# Fitting a nanobody to an inhibitor I9 domain

How does a binder cover greasy strands and loops while also accommodating exposed backbone and acidic side chains? Burying hydrocarbon generally pays, but a polar group stripped of water needs a new partner. This is the problem posed by our target, the inhibitor I9 domain-containing protein from Conidiobolus coronatus.

Target sequence: MESHGLYIITLKEKKDIQLLEDIKSKVLDSVKNLGGNIVENDHNITAAEAEINNVLFVNLPHDDYDKLLDNPHVETVAPLVVV

Starting nanobody: QVQLQESGGGLVMTGGSLRLSCAVSGRTFSVFAIAWFRQAPGKEREFVSGMLIGVSITYSADSVKDRFTISRDKTKNTVYLQMNSLKPEDTAVYYCAALRLLSPDYSLSPSGMDYWGQGTQVTVSS

All structures and binding outcomes here come from computation, and none has been measured. Each round applies its substitutions to the running best and is judged against it. Residues are numbered sequentially along each chain, without an antibody numbering scheme.

## Round 1

Q: The binder's Y59, in CDR2, rests against target L80 and V82. What does Y59→I do?

A: It gives a poorer predicted binder, so the starting design stays. No reliable pose emerges, leaving no contacts to explain the loss.

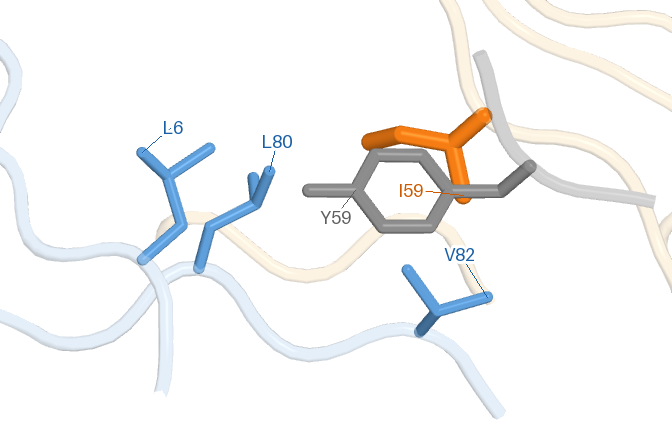
Y59→I beside target L6, L80 and V82, with the old side chain gray, the new one orange and target residues blue. Each close-up shows one of several predicted models, with close polar atoms joined by dashes; only those that persist from model to model count as bonds in the text.

## Round 2

Q: In CDR3, L102 only grazes target T10 and V55. How does L102→Y fare?

A: The modelled interface improves, and this becomes the running best. Y102 settles against target T10, probably helped by its longer reach. Elsewhere contacts shift, and binder R72 gains a salt bridge to target E49.

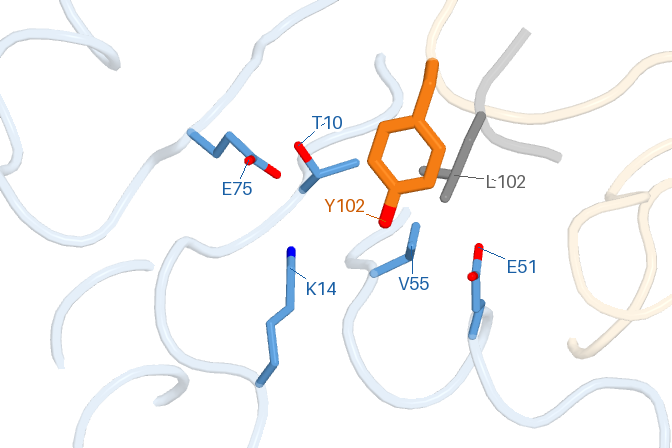
L102→Y with target T10, E51 and V55.

## Round 3

Q: CDR1's F32 touches target I8 and F57, while CDR2's G54 shares a backbone hydrogen bond with target D42. What follows from F32→L + G54→M?

A: The pair is predicted to bind more tightly and is carried forward. L32 keeps the same partners, while M54 keeps the bond and reaches target I52 and F57. Filling hydrophobic space that glycine leaves empty is a plausible reason, though neither substitution is tested alone.

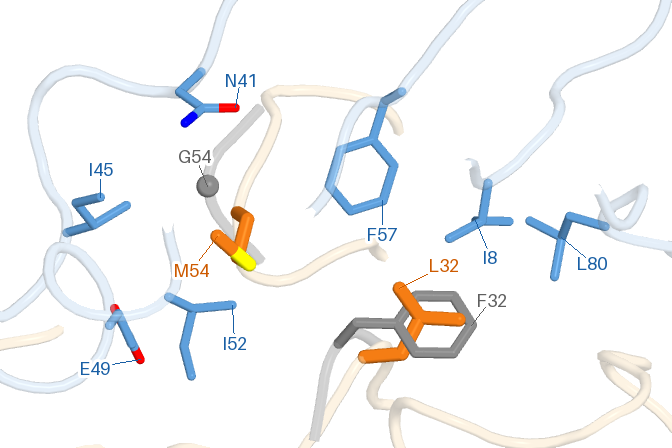
F32→L + G54→M with target I8, I52 and F57.

## Round 4

Q: CDR2's I57 meets target L6 and V39. CDR3's L108 lies against target L80 and V82 and bonds to the V81 backbone. What about I57→W + L108→W?

A: The modelled interface deteriorates sharply, and both are dropped. W108 keeps its partners, but W57 trades target V39 for L80, and binder F47, Y59 and Y102 each lose a contact. The bulky indoles may crowd their neighbors.

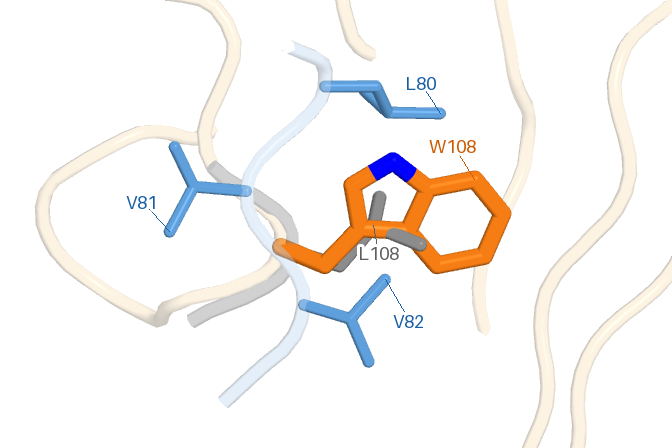
L108→W with target L80, V81 and V82.

## Round 5

Q: Binder M54 touches target I52 and F57 and bonds to the D42 backbone. What happens with M54→F?

A: The prediction is essentially unchanged, so methionine stays. F54 preserves those interactions and adds target E49, suggesting room for a ring but little reward for one.

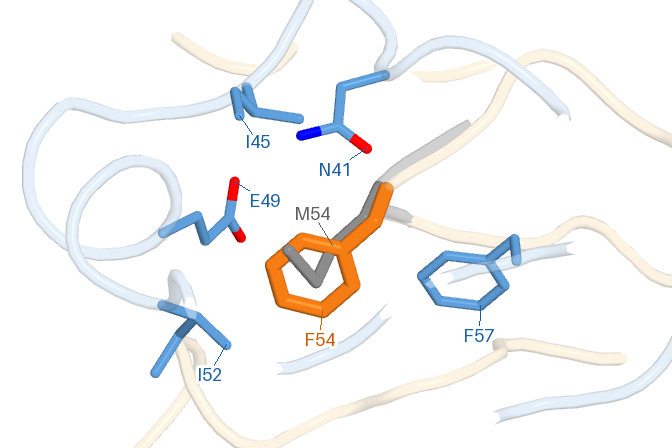
M54→F with target E49, I52 and F57.

## Round 6

Q: CDR1's F29 leans on target A48, and binder M54 on target I52 and F57. Where does F29→I + M54→Y land?

A: About level with the running best, which stands. I29 moves to target E49 and E51, and Y54 adds target I45 and E49. Losses elsewhere, including binder R72's salt bridge, may cancel these gains.

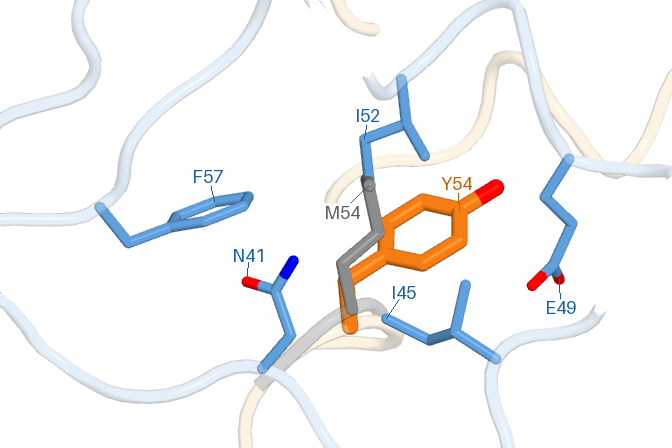
M54→Y with target I45, E49, I52 and F57.

## Round 7

Q: CDR3's Y106 touches target I8, A78 and L80 and bonds to the V81 backbone, while binder S109 meets target V83. What comes of Y106→F + S109→T?

A: The variant comes out far behind in the prediction and is discarded. T109 still meets target V83, but F106 loses L80, and binder R72's salt bridge disappears amid other shifts. The tyrosine hydroxyl may help seat the loop, although threonine's branching could also be responsible.

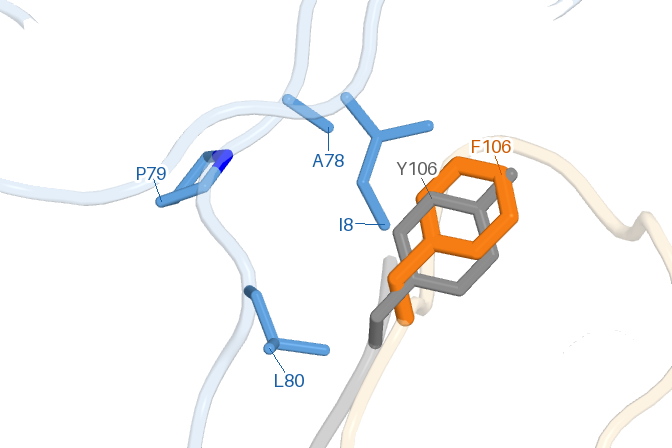
Y106→F with target I8, A78 and L80.

## Round 8

Q: Binder Y59 covers target L80 and V82, and binder Y106 spans target I8, A78 and L80. How does Y59→V + Y106→L compare?

A: It is predicted to bind much more weakly and is not kept. Of those target partners, V59 retains only V82 and L106 only I8, though the backbone bond survives. Uncovering target L80 from both sides probably contributes.

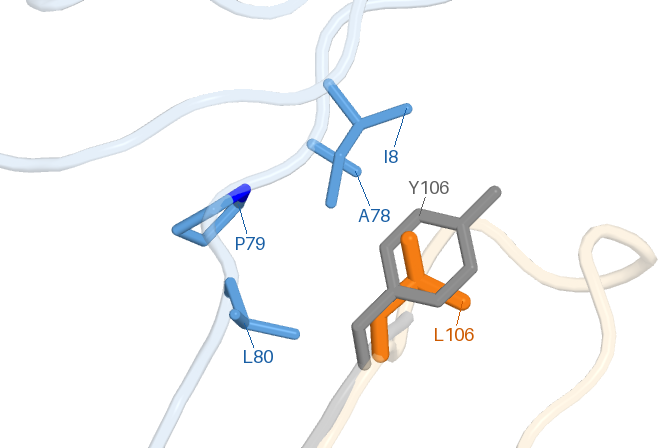
Y106→L with target I8, A78 and L80.

## Round 9

Q: Binder Y106 and L108 both touch target L80 and hydrogen-bond to the V81 backbone. What is the effect of Y106→M + L108→K?

A: The pair is computed to be strongly unfavorable and is set aside. There is no trustworthy pose to inspect, but losing a ring and placing a charge beside hydrophobic residues could both be costly.

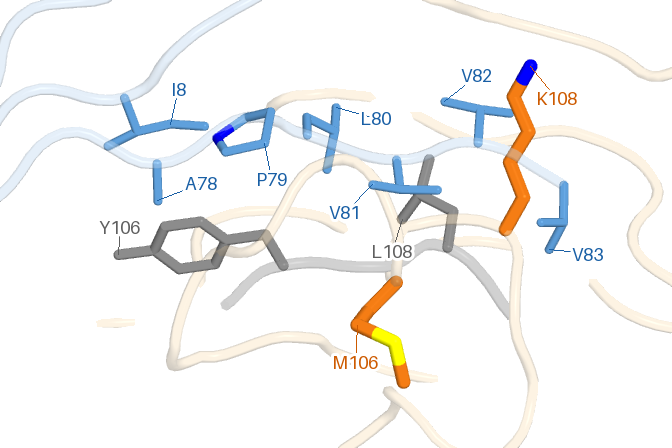
Y106→M + L108→K laid onto the earlier design's pose, near target I8, L80, V81 and V82.

## Round 10

Q: CDR3's S107 just brushes target V81. What does S107→Y change?

A: The predicted outcome hardly moves, and serine remains. Y107 does lie against target V81, so an added contact need not bring an advantage.

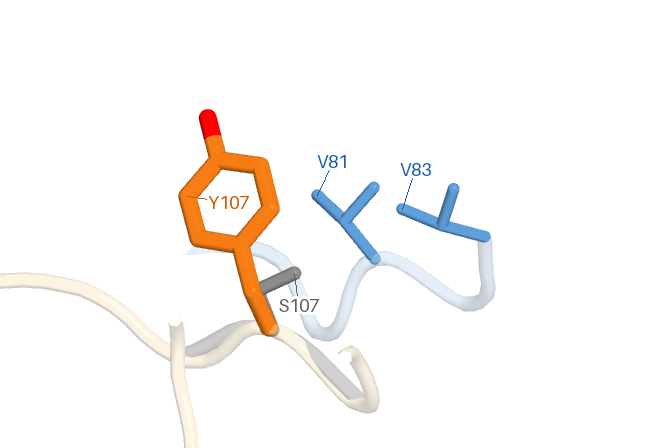
S107→Y with target V81 and V83.

## Round 11

Q: Binder Y59 sits against target L80 and V82. What does Y59→V do alone?

A: The modelled interface deteriorates, so tyrosine stays. V59 touches target V82 but appears too short for L80. The setback is smaller than in round 8, implying that Y106→L adds its own cost there.

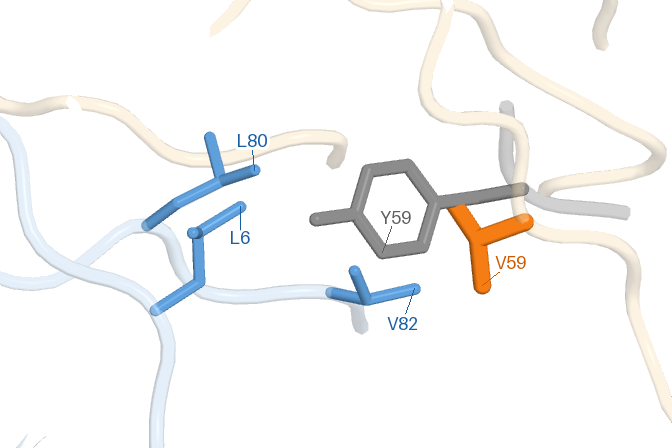
Y59→V with target L6, L80 and V82.

## Round 12

Q: CDR2's L52 contacts target L6, F57 and L80. Binder Y102 touches target T10 and V55 and hydrogen-bonds to N54. What about L52→Q + Y102→F?

A: This is a far poorer predicted binder, and it is dropped. The pose changes: Q52 bonds to the backbone of target P79 and V81, while F102 merely skims target Y65. A polar amide may be ill suited to leucine's hydrophobic spot, but the pair leaves the cause open.

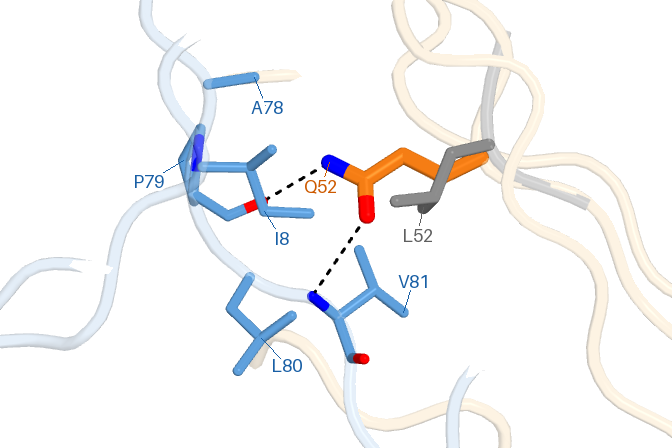
L52→Q with target P79, L80 and V81, the old binder laid onto the new pose.

## Round 13

Q: CDR2's I53 rests on target E49, and binder Y102 engages target T10, N54 and V55. How does I53→R + Y102→F turn out?

A: It roughly ties in the prediction, and neither is adopted. R53 forms a salt bridge with target E49 as binder R72 switches to target D42. F102 loses the hydrogen bond but adds target I52. Its tolerance here points toward L52→Q as the likelier problem in round 12.

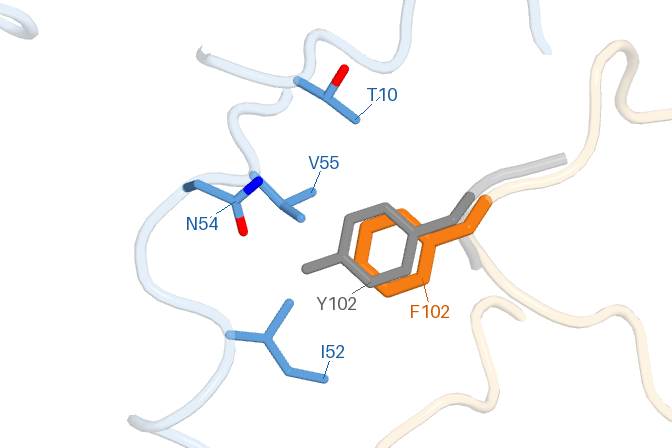
Y102→F with target T10, I52, N54 and V55.

## Round 14

Q: Binder Y59 contacts target L80 and V82, while binder S107 scarcely reaches target V81. What results from Y59→L + S107→K?

A: The variant is predicted to bind more weakly, so the running best holds. Both new side chains make only glancing contact. As in round 11, an aliphatic residue seems unable to replace the ring, though lysine's share is unknown.

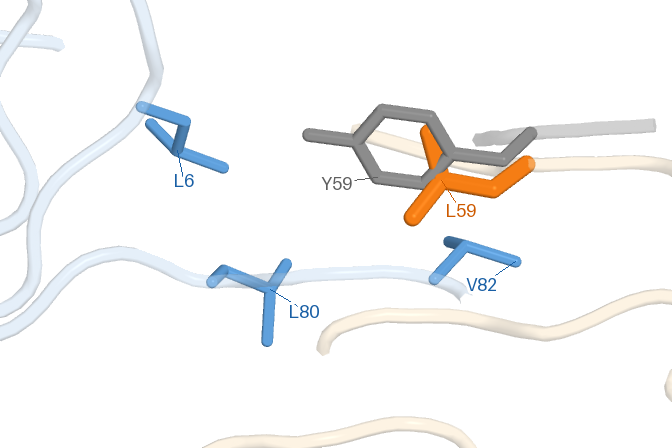
Y59→L with target L6, L80 and V82.

## Round 15

Q: Binder L52 touches target L6, F57 and L80, whereas CDR3's S103 has no lasting partner. Where does L52→V + S103→Q land?

A: It comes out ahead in the prediction and becomes the running best. V52 keeps target L6 and F57 but releases L80, and Q103 finds no regular partner. Contact with target E49 passes from binder I53 to M54. These changes do not clearly explain the gain, and neither substitution can claim it alone.

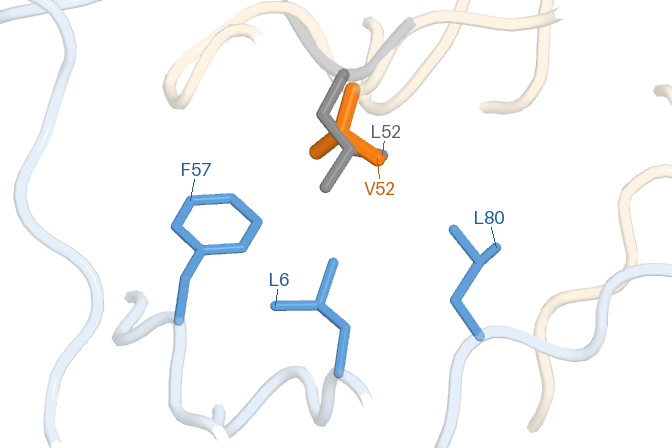
L52→V with target L6, F57 and L80.

## Round 16

Q: Binder Y59 lies over target L80 and V82, and CDR3's D105 grazes target A78. What happens with Y59→W + D105→S?

A: The pair is computed to be unfavorable and is left behind. S105 stays marginal. W59 adds target L6, but binder V52 loses that same contact and binder M54 loses target E49. The larger ring may displace its neighbor.

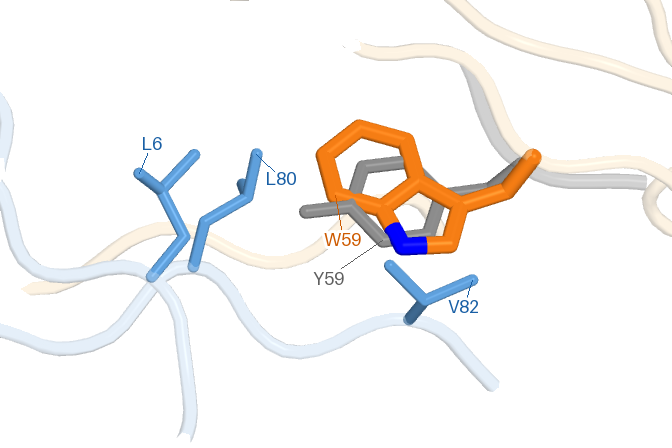
Y59→W with target L6, L80 and V82.

## Round 17

Q: In CDR3, L101 meets target V55 and S109 lightly brushes target V83. How does L101→V + S109→G fare?

A: Predicted binding is about the same, and the running best is retained. V101 loses regular contact and G109 remains peripheral. Binder Y102 picks up target I52, perhaps compensating.

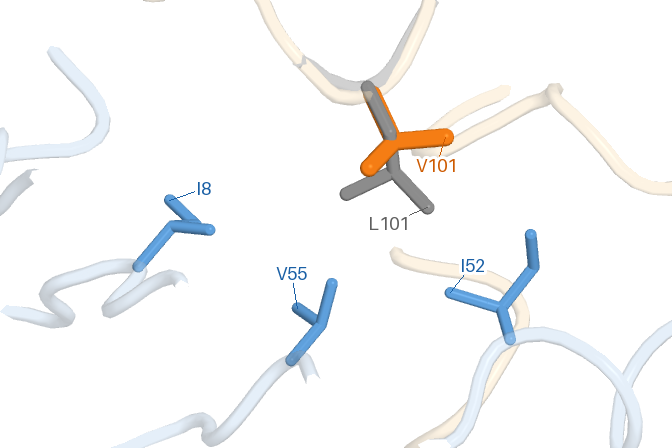
L101→V with target I8, I52 and V55.

## Round 18

Q: Binder I53 now only skims target E49. What does I53→M do?

A: The prediction stays level, so isoleucine remains. M53 touches target E49 just as faintly, suggesting that this side chain carries little of the interface.

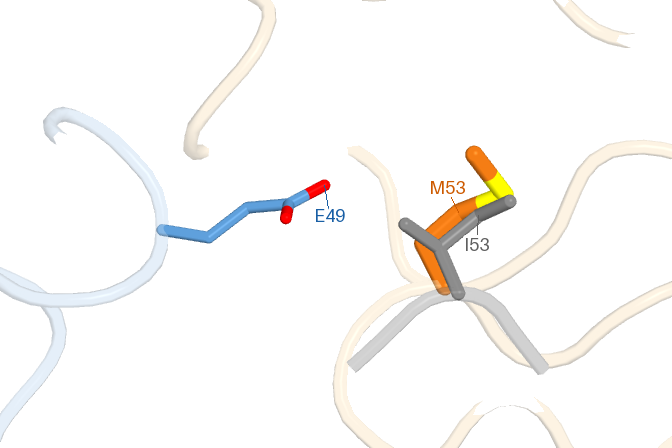
I53→M with target E49.

## What this target wants

The overall best is the design from round 15, carrying F32→L + L52→V + G54→M + L102→Y + S103→Q. It is a far better predicted binder than the start, with a confidently modelled interface.

Final sequence: QVQLQESGGGLVMTGGSLRLSCAVSGRTFSVLAIAWFRQAPGKEREFVSGMVIMVSITYSADSVKDRFTISRDKTKNTVYLQMNSLKPEDTAVYYCAALRLYQPDYSLSPSGMDYWGQGTQVTVSS

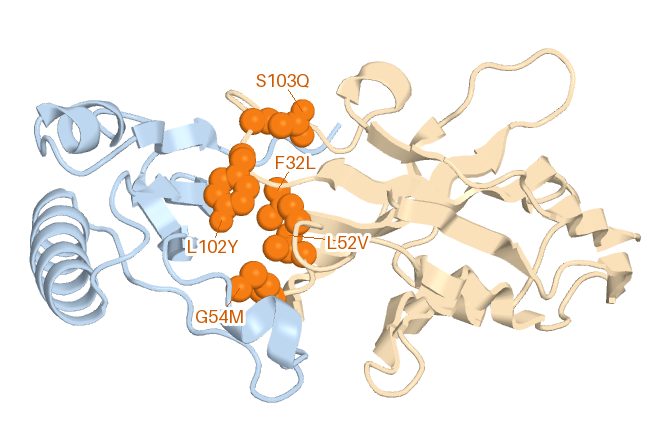
The final complex, with the target pale blue, the binder pale orange and side chains that differ from the start as orange spheres.

The predictions favor a binder that pairs with the backbone of target V81 and covers the hydrophobic residues around it. Binder Y106 and L108 do both, while Y59 adds cover over target L80 and V82. Tyrosine is preferred at 59 over every smaller or larger replacement tried. All variants altering 106 or 108 fall far behind, although each carries two substitutions.

Over target L6, I8, I52 and F57, the favored design places hydrophobic side chains: leucine at binder 32, valine at 52 and methionine at 54, where a ring also fits. At binder 102, an aromatic ring against target T10 is favored. Polar partners complete the site, with binder S56 and the backbone of M54 bonding to target D42, and binder R72 pairing with target E49.

The predictions argue against shrinking binder Y59 or Y106 and, less certainly, against glutamine at 52, lysine at 108 or tryptophans at 57 and 108. Binder positions 29, 53, 101 and 107 tolerate some change without reward. Close hydrophobic fit around the backbone hydrogen bonds appears to matter more than extra contacts.